The target is UPF0102 protein C5Y83_22450 from Pirellulaceae.

Target sequence: MRDWLRAWRKPKSLGERGEAFACRYLKKKAYTIIAWQDRSRLGEIDIIAVQERTIVFVEVKTRTADEKGAPDEAVDRDKQERLTRAALGYMRKHDLLGSCQARFDVISIVWPKGAKTPEVRHFENAFEPTGQFQMFS

Starting minibinder sequence: FKFTEKQIKFLYRLLNEMLDGNGLPSKEVKKEAKKLVKEIVKKVEDPYEIIDIAKEVVEEISQ

The two are predicted to dock like this:
């Protein structure tokens, strides 16, 4: 069963709704979704996709209002490290280290209550992976 | 050079998702695509082409 199809069938929270929308958004941009809510001992990755020759690890940020002061694409350093470890774990699990390129994207979704469609912003290469991840690329 | 079993399973998963996204969801097409992957992976000399293999198979089947 495709992970992103599960995301659309019964969204239970604002975050799940945003992730489901992000999957559709990415498909319209010719990304291939290969996992949604990928959990491992090393962490959770919201969406894993492929664009061209790159595996793209996507963090989805969803909220009901456009907040001032904080950039939409911002992921704090602790979160960057956790995402990098989880992505490295995924790449190792599938023996992909050294076999393809990888990057981290952020999709920011503002979805006001009652709105049928949200505002979406997509930030490619939102942060650089750790040096260990680069060393294996 | 040989791809590992984990790499082959990943390649099949990626291939299936690409075929669905290109409007080719049938089991028969996916079986044909898998056979093409098996032929191609026997001839690959460079281990860093795993995503390109899936793309080439989808292109071949789409002709």
């Amino acid at each position: 069963m495709r992970d992103w199809l599960r995301a659309w069938r019964k969204p239970k929270s604002l975050g799940e709704r945003g992730e489901a929308f992000a999957c559709r958004y990415l498909k319209k941009k010719a990304y291939t979704i290969i996992a949604w809510q990928d959990r491992s001992r090393l962490g959770e990755i919201d969406i894993i996709a492929v664009q061209e020759r790159t595996i793209v690890f996507v963090e989805v940020k969803t909220r009901t209002a456009d907040e001032k002061g904080a950039p939409d694409e911002a992921v704090d350093r602790d979160k960057q490290e956790r995402l990098t470890r989880a992505a490295l774990g995924y790449m190792r699990k599938h023996d992909l280290l050294g076999s393809c390129q990888a990057r981290f994207d952020v999709i920011s979704i503002v979805w006001p209550k009652g709105a049928k469609t949200p505002e979406v912003r997509h930030f490619e290469n939102a942060f650089e992976p750790t040096g260990q991840f680069q060393m294996f690329s | 050079f040989k791809f590992t079993e984990k790499q082959i399973k990943f390649l099949y998963r990626l291939l299936n998702e690409m075929l669905d996204g290109n409007g080719l969801p049938s089991k028969e097409v996916k079986k044909e695509a898998k056979k093409l992957v098996k032929e191609i992976v026997k001839k690959v000399e460079d281990p860093y082409e795993i995503i390109d293999i899936a793309k080439e198979v989808v292109e071949e089947i789409s002709q």

All structures and binding effects described here are predicted by computation, not measured.

The first design applies L14→M + E17→I + E49→D to the starting binder, which serves as the template until a better design replaces it. In the binder's first helix, L14 rests against target V50 and E17 forms a salt bridge with target R2, while loop residue E49 grazes target S99. The predicted effect of these substitutions is that binding gets much weaker. The variant has no reliably modelled position on the target. Isoleucine cannot form the salt bridge, but the accompanying changes could matter as much.

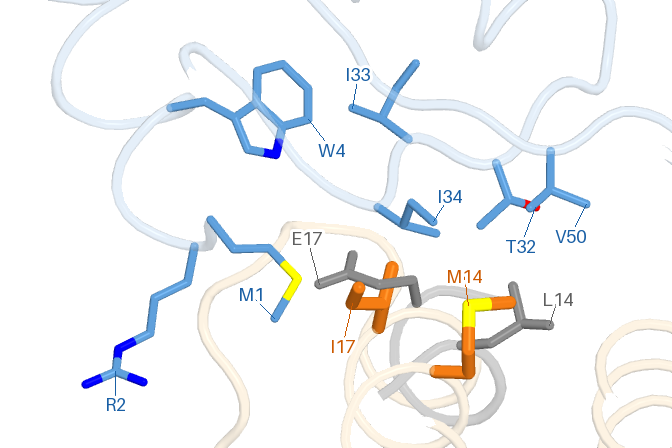
E17→I and L14→M near target R2, I34 and V50, with old side chains gray, new ones orange and target residues blue. Throughout, dashed lines are the polar contacts of just the one model drawn; the description keeps to bonds found in a majority of the models.

K6→Y + M18→T + I51→L alters three separate contact sites. Binder K6 lies against target H94 and D95, M18 meets target T32, and I51, in the third helix, nestles among target V50, R53, T54 and C100. Predicted affinity following these substitutions turns out far lower, and no dependable complex emerges. Leucine is hydrophobic like isoleucine but branches differently, so a poorer fit at 51 is one possible contributor.

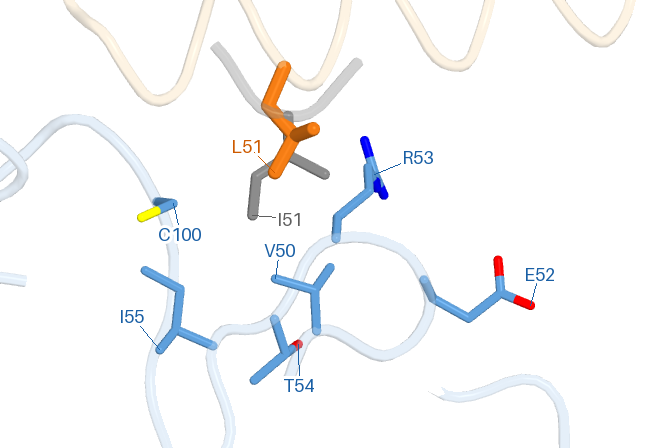
I51→L, overlaid on the template's pose, among target V50, R53, T54 and C100.

E49→Q + K55→F removes two charges from the binder. E49 only brushes target S99, whereas K55, in the third helix, forms a salt bridge with target E52. The computed affinity of this variant, set against the template, comes out ahead, and it becomes the new template. Q49 stays peripheral, and F55 lies against target E52. Binder R13 loses its hydrogen bond to the target I34 backbone, and I51 loses touch with target T54. A ring that covers surface may be worth more here than an ion pair competing with water, although neither substitution is tested alone.

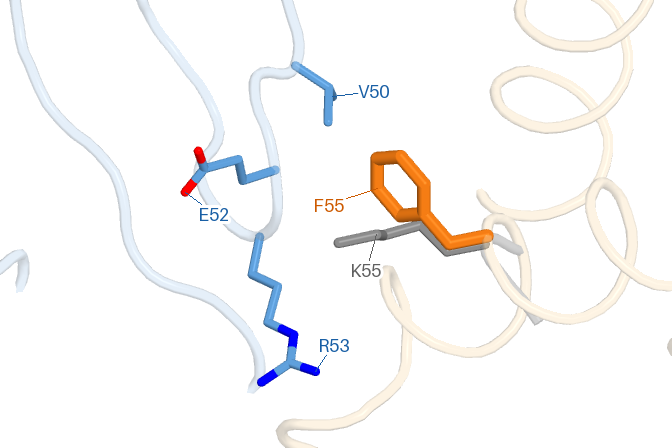
K55→F beside target V50, E52 and R53.

K6→Q + F10→L + M18→N falls entirely within the first helix. Binder K6 touches target H94 and D95, M18 touches target T32, and F10 sits among target I34, I55, Y90, H94 and L96. Within the binder, this change is predicted to decrease affinity for the target sharply. The bound arrangement becomes uncertain. Leucine plausibly fills the aliphatic and aromatic cluster less well than phenylalanine, though its share of the loss is unknown.

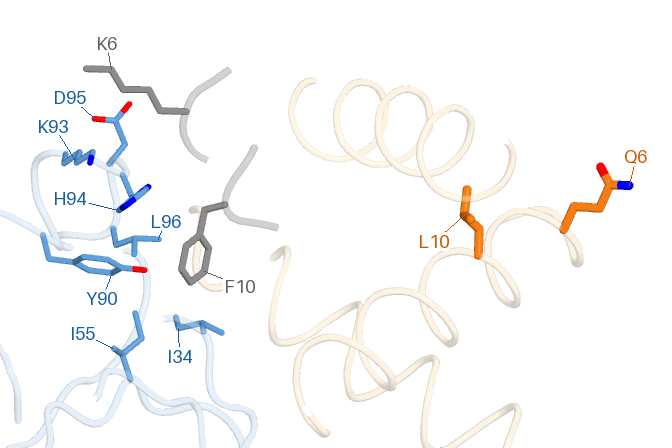
F10→L and K6→Q, overlaid on the template's pose, near target I34, Y90, H94, D95 and L96.

In Q7→Y + E17→K + D52→E, the outgoing Q7 hydrogen-bonds to target S99 and the backbone of target D95. Binder E17 leans on target I34 in this template, and D52 forms a salt bridge with target R53. The variant's affinity is estimated to be far lower than that of the template, and its placement is unresolved. Tyrosine is unlikely to reproduce glutamine's hydrogen-bond geometry, but the charge reversal at 17 and the longer acid at 52 may also contribute.

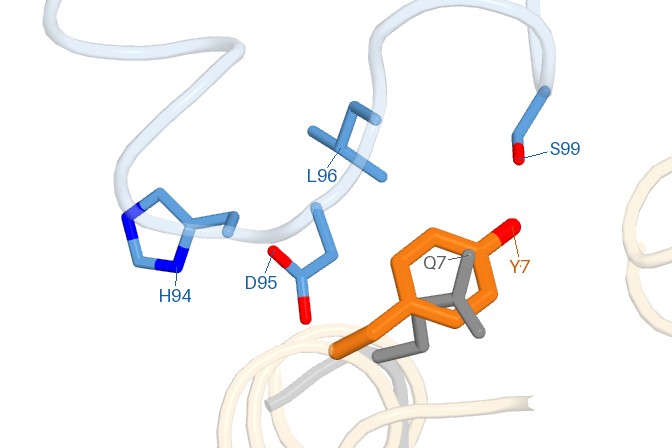
Q7→Y, overlaid on the template's pose, near target H94, D95, L96 and S99.

K6→R + M18→R replaces the lysine beside target H94 and D95 and the methionine on target T32. The expected effect is that binding gets much weaker. No trustworthy binding mode is found, so there are no contacts to show whether one arginine or both are responsible.

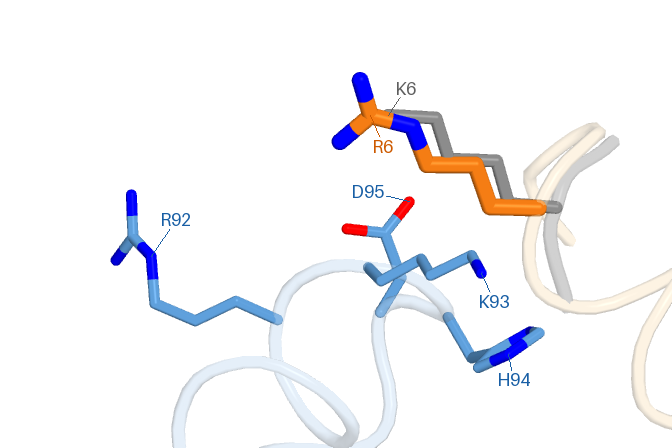
K6→R beside target R92, K93, H94 and D95.

K6→L + Y48→F changes the same lysine and removes the hydroxyl from a loop tyrosine that covers target G98 and S99. Modelled affinity following this pair turns out lower. F48 retains the tyrosine's partners, while L6 keeps target D95 but no longer reaches H94. This suggests that lysine's length or charge is useful, without excluding a role for the hydroxyl.

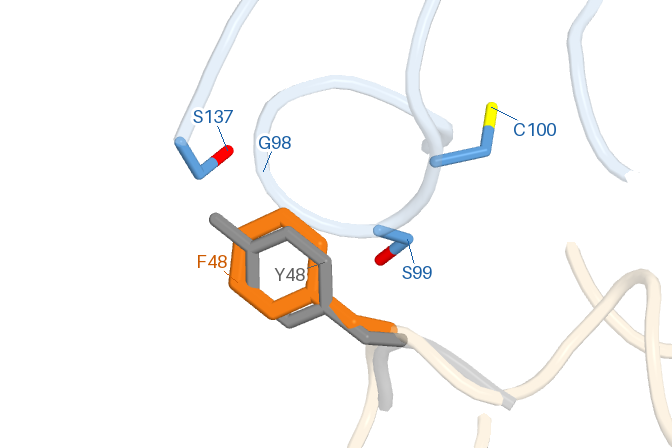
Y48→F near target G98, S99 and C100.

K6→Y + I51→N puts a ring at the position facing target H94 and D95, and an amide where isoleucine meets target V50, R53 and C100. Set against the template, the variant's expected affinity comes out far behind. It cannot be placed on the target with confidence. Burying an amide beside valine would probably carry a desolvation cost, but Y6 also occurs in an earlier unfavorable design and is equally suspect.

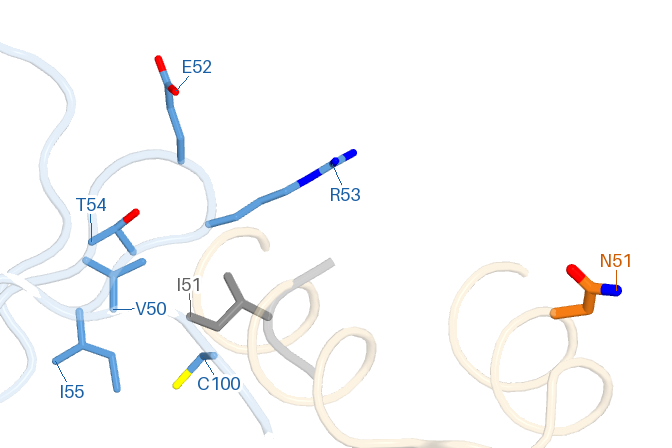
I51→N, overlaid on the template's pose, among target V50, R53 and C100.

M18→R + G21→Q + Y48→A involves the methionine on target T32, a first-helix glycine with no lasting target contact, and the tyrosine over target G98 and S99. Within the binder, this change increases predicted affinity, and the design becomes the template.

R18 keeps the contact with target T32 and adds a hydrogen bond to it. Q21 reaches target K27 and T32 and hydrogen-bonds to the I33 backbone. The backbone of A48 bonds to target R53, and F55 now touches target V50, while binder Q7 and I50 give up interactions with target S99. Long polar side chains seem to suit the target strand around T32, and a small residue at 48 may let the loop approach R53. The credit belongs to the set, but R18 is evidently acceptable in this setting.

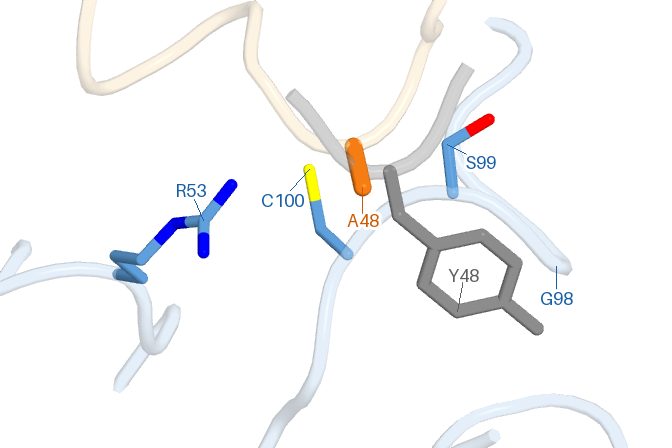
Y48→A near target R53, G98, S99 and C100.

K6→R + E17→N + D46→E changes the lysine on target H94 and D95, the glutamate on target I34, and a loop aspartate without a steady partner. The variant's affinity is estimated to be far below that of the new template. R6 keeps the lysine's neighbors, and N17 and Q21 gain hydrogen bonds to the target backbone at I33 and Y31, respectively. However, binder F10 loses target I55, and I51 leaves target V50 and R53 for L96. The added hydrogen bonds apparently do not repay the disturbed packing.

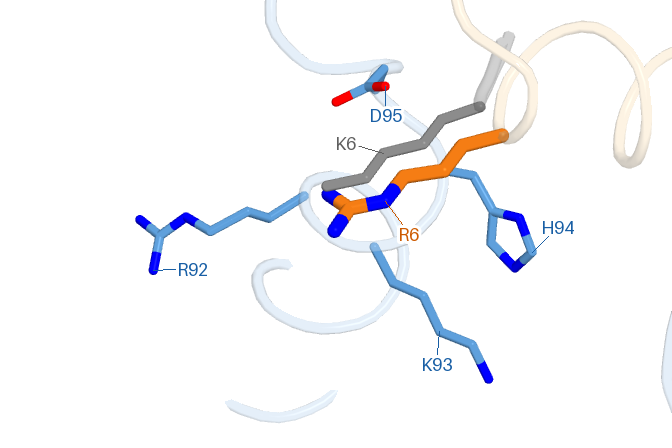
K6→R with target R92, K93, H94 and D95.

K6→R + R13→N + E17→N repeats the substitutions facing target H94, D95 and I34, and shortens the first-helix arginine that hydrogen-bonds to the I34 backbone. Binding is predicted to get much weaker. N13 preserves that bond and N17 touches target I33 and I34, but R6 loses target D95. Binder I51 again departs from target V50 and R53, and D52 fits less closely against R53. Shorter side chains may hold the strand only by shifting the rest of the binder.

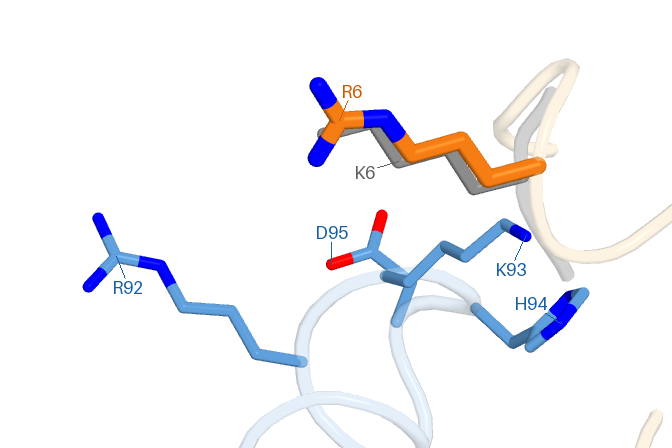
K6→R alongside target residues R92 to D95.

K6→R + E17→M + Q49→E revisits the binder positions on target H94, D95 and I34, and restores an acid where Q49 skims target R53. Computed affinity following these substitutions turns out far lower. M17 contacts target I33 and I34, and R6 trades target D95 for K93. Binder Q21 loses target T32, while I51 exchanges target V50 and R53 for L96 and S99. A reasonable hydrophobic match at 17 seems unable to offset the losses elsewhere.

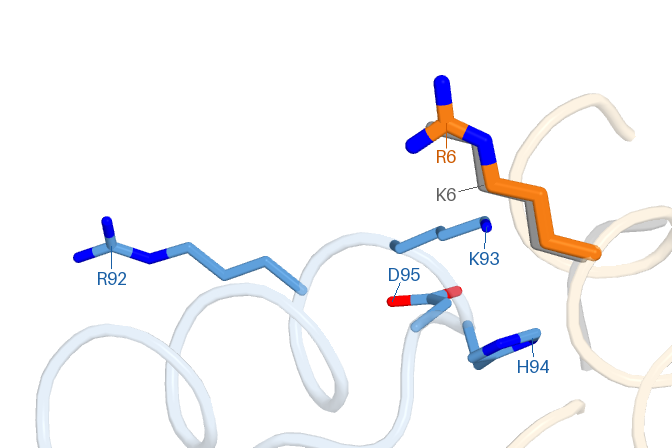
K6→R near target K93, H94 and D95.

In L14→H + Q21→E + I51→M, the outgoing leucine lies on target T32 and V50, and the isoleucine on target V50, R53 and C100. The glutamine touches target K27 and T32 and bonds to the I33 backbone. The variant's predicted affinity comes out far behind the template's, with no well-defined complex. Changing two hydrophobic neighbors of target V50 may spoil the fit, and glutamate lacks glutamine's side-chain hydrogen-bond donor, but these effects cannot be separated.

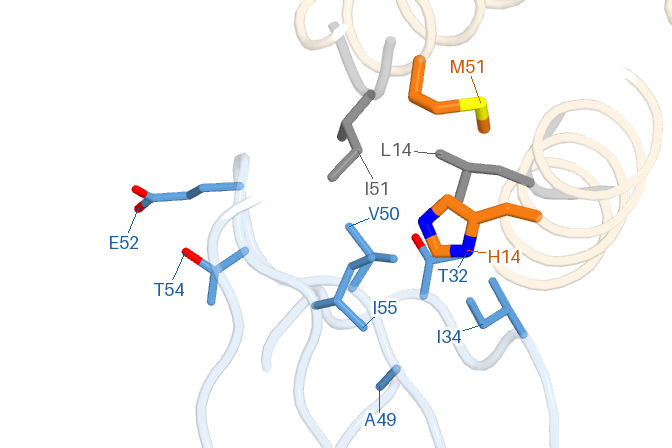
I51→M and L14→H, overlaid on the template's pose, near target T32, I34, V50 and I55.

R18→L + A48→S replaces the arginine hydrogen-bonded to target T32 and the alanine whose backbone bonds to target R53. This change is not expected to alter affinity appreciably, and the template is kept. L18 touches target T32 without the hydrogen bond, and S48 maintains the backbone bond. Binder Q21 gains a bond to the target Y31 backbone, while F55 loses target E52. The arginine's hydrogen bond therefore looks dispensable, unless the other changes compensate for it.

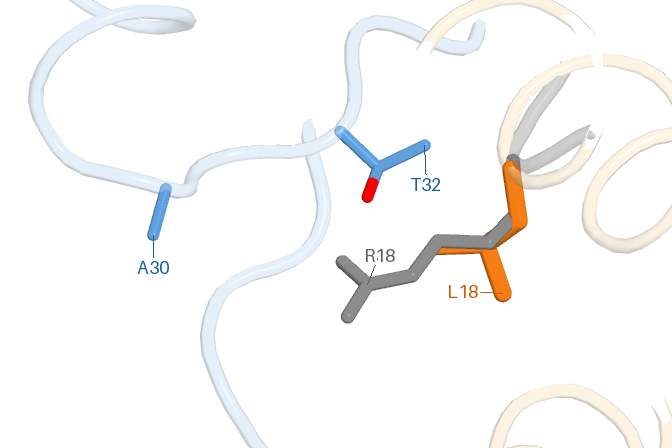
R18→L beside target A30 and T32.

K6→R + R13→N changes the residues on target H94 and D95 and on the I34 backbone, leaving binder E17 as it is. The variant's affinity is estimated to be much lower than the template's. Both new residues retain their predecessors' contacts, yet E17 loses target I34, and I51 moves from target V50 and R53 to L96 and S99. The cost appears to arise away from the substituted positions.

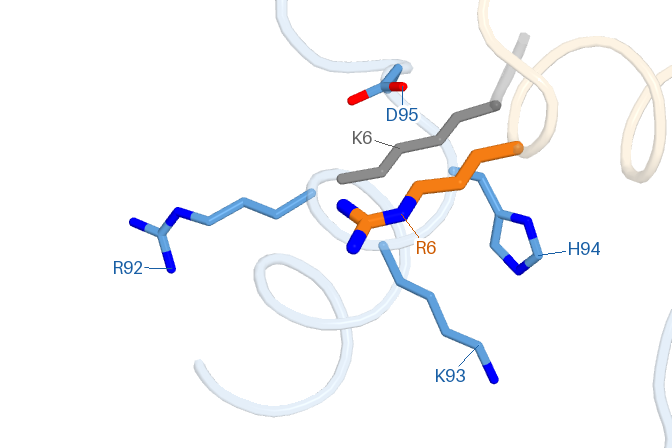
K6→R next to target R92, K93, H94 and D95.

R13→N + E17→N shortens two binder residues that engage target I34, through its backbone and by packing, and keeps K6. The predicted effect is that binding gets far weaker. N13 holds the backbone bond and N17 touches target I33, but I51 again abandons target V50 and R53, and F55 loses target E52. This rearrangement thus does not require R6, and may be a common response to disturbing the first helix.

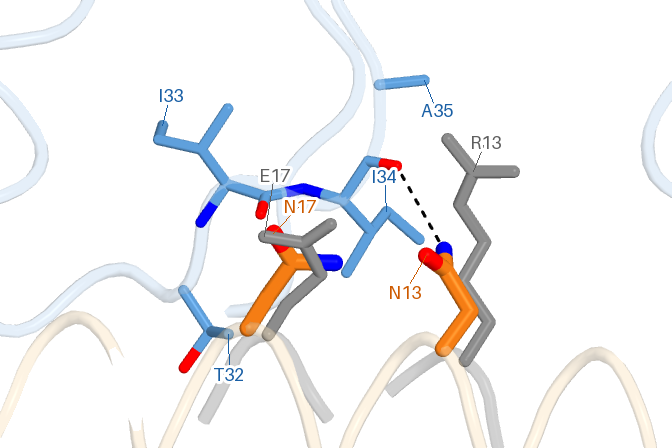
E17→N and R13→N along target T32, I33, I34 and A35.

The best design overall carries M18→R + G21→Q + Y48→A + E49→Q + K55→F. Its interface is modelled with confidence, and it is predicted to bind far better than the starting binder.

Final sequence: FKFTEKQIKFLYRLLNERLDQNGLPSKEVKKEAKKLVKEIVKKVEDPAQIIDIAFEVVEEISQ

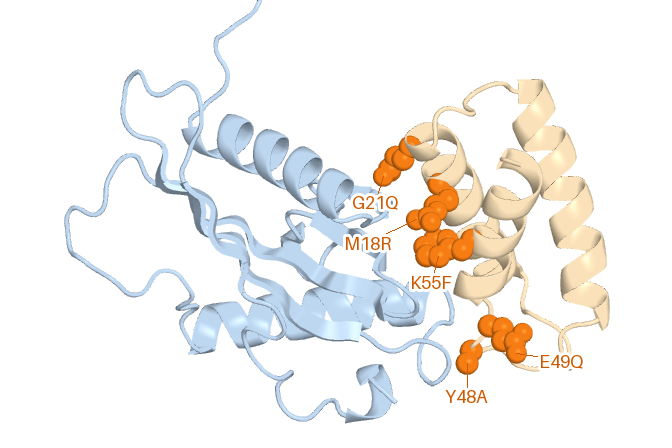
The final complex, with the target pale blue, the binder pale orange and side chains that differ from the start as orange spheres.

Against this target, the predictions favor a hydrophobic center: an aromatic residue at binder position 10 among target I34, I55, Y90, H94 and L96, with leucine at 14 and isoleucine at 51 against target V50. Along the first helix, they favor K6 and Q7 near target D95, which loop residue T4 also hydrogen-bonds, and long polar side chains at 13, 17 and 21 along target T32 to I34. Binder position 18 accepts arginine or leucine. Elsewhere in the binder, the preferred combination is a small residue at 48 whose backbone reaches target R53, an aspartate at 52 paired with that arginine, and a phenylalanine at 55 over target V50 and E52.

Because substitutions always come in groups, these preferences are inferences. The predictions disfavor every design that replaces K6, puts asparagine at 13 or 17, or alters F10, L14 or I51. They also argue against accepting extra peripheral hydrogen bonds when binder I51 loses its seat against target V50 and R53.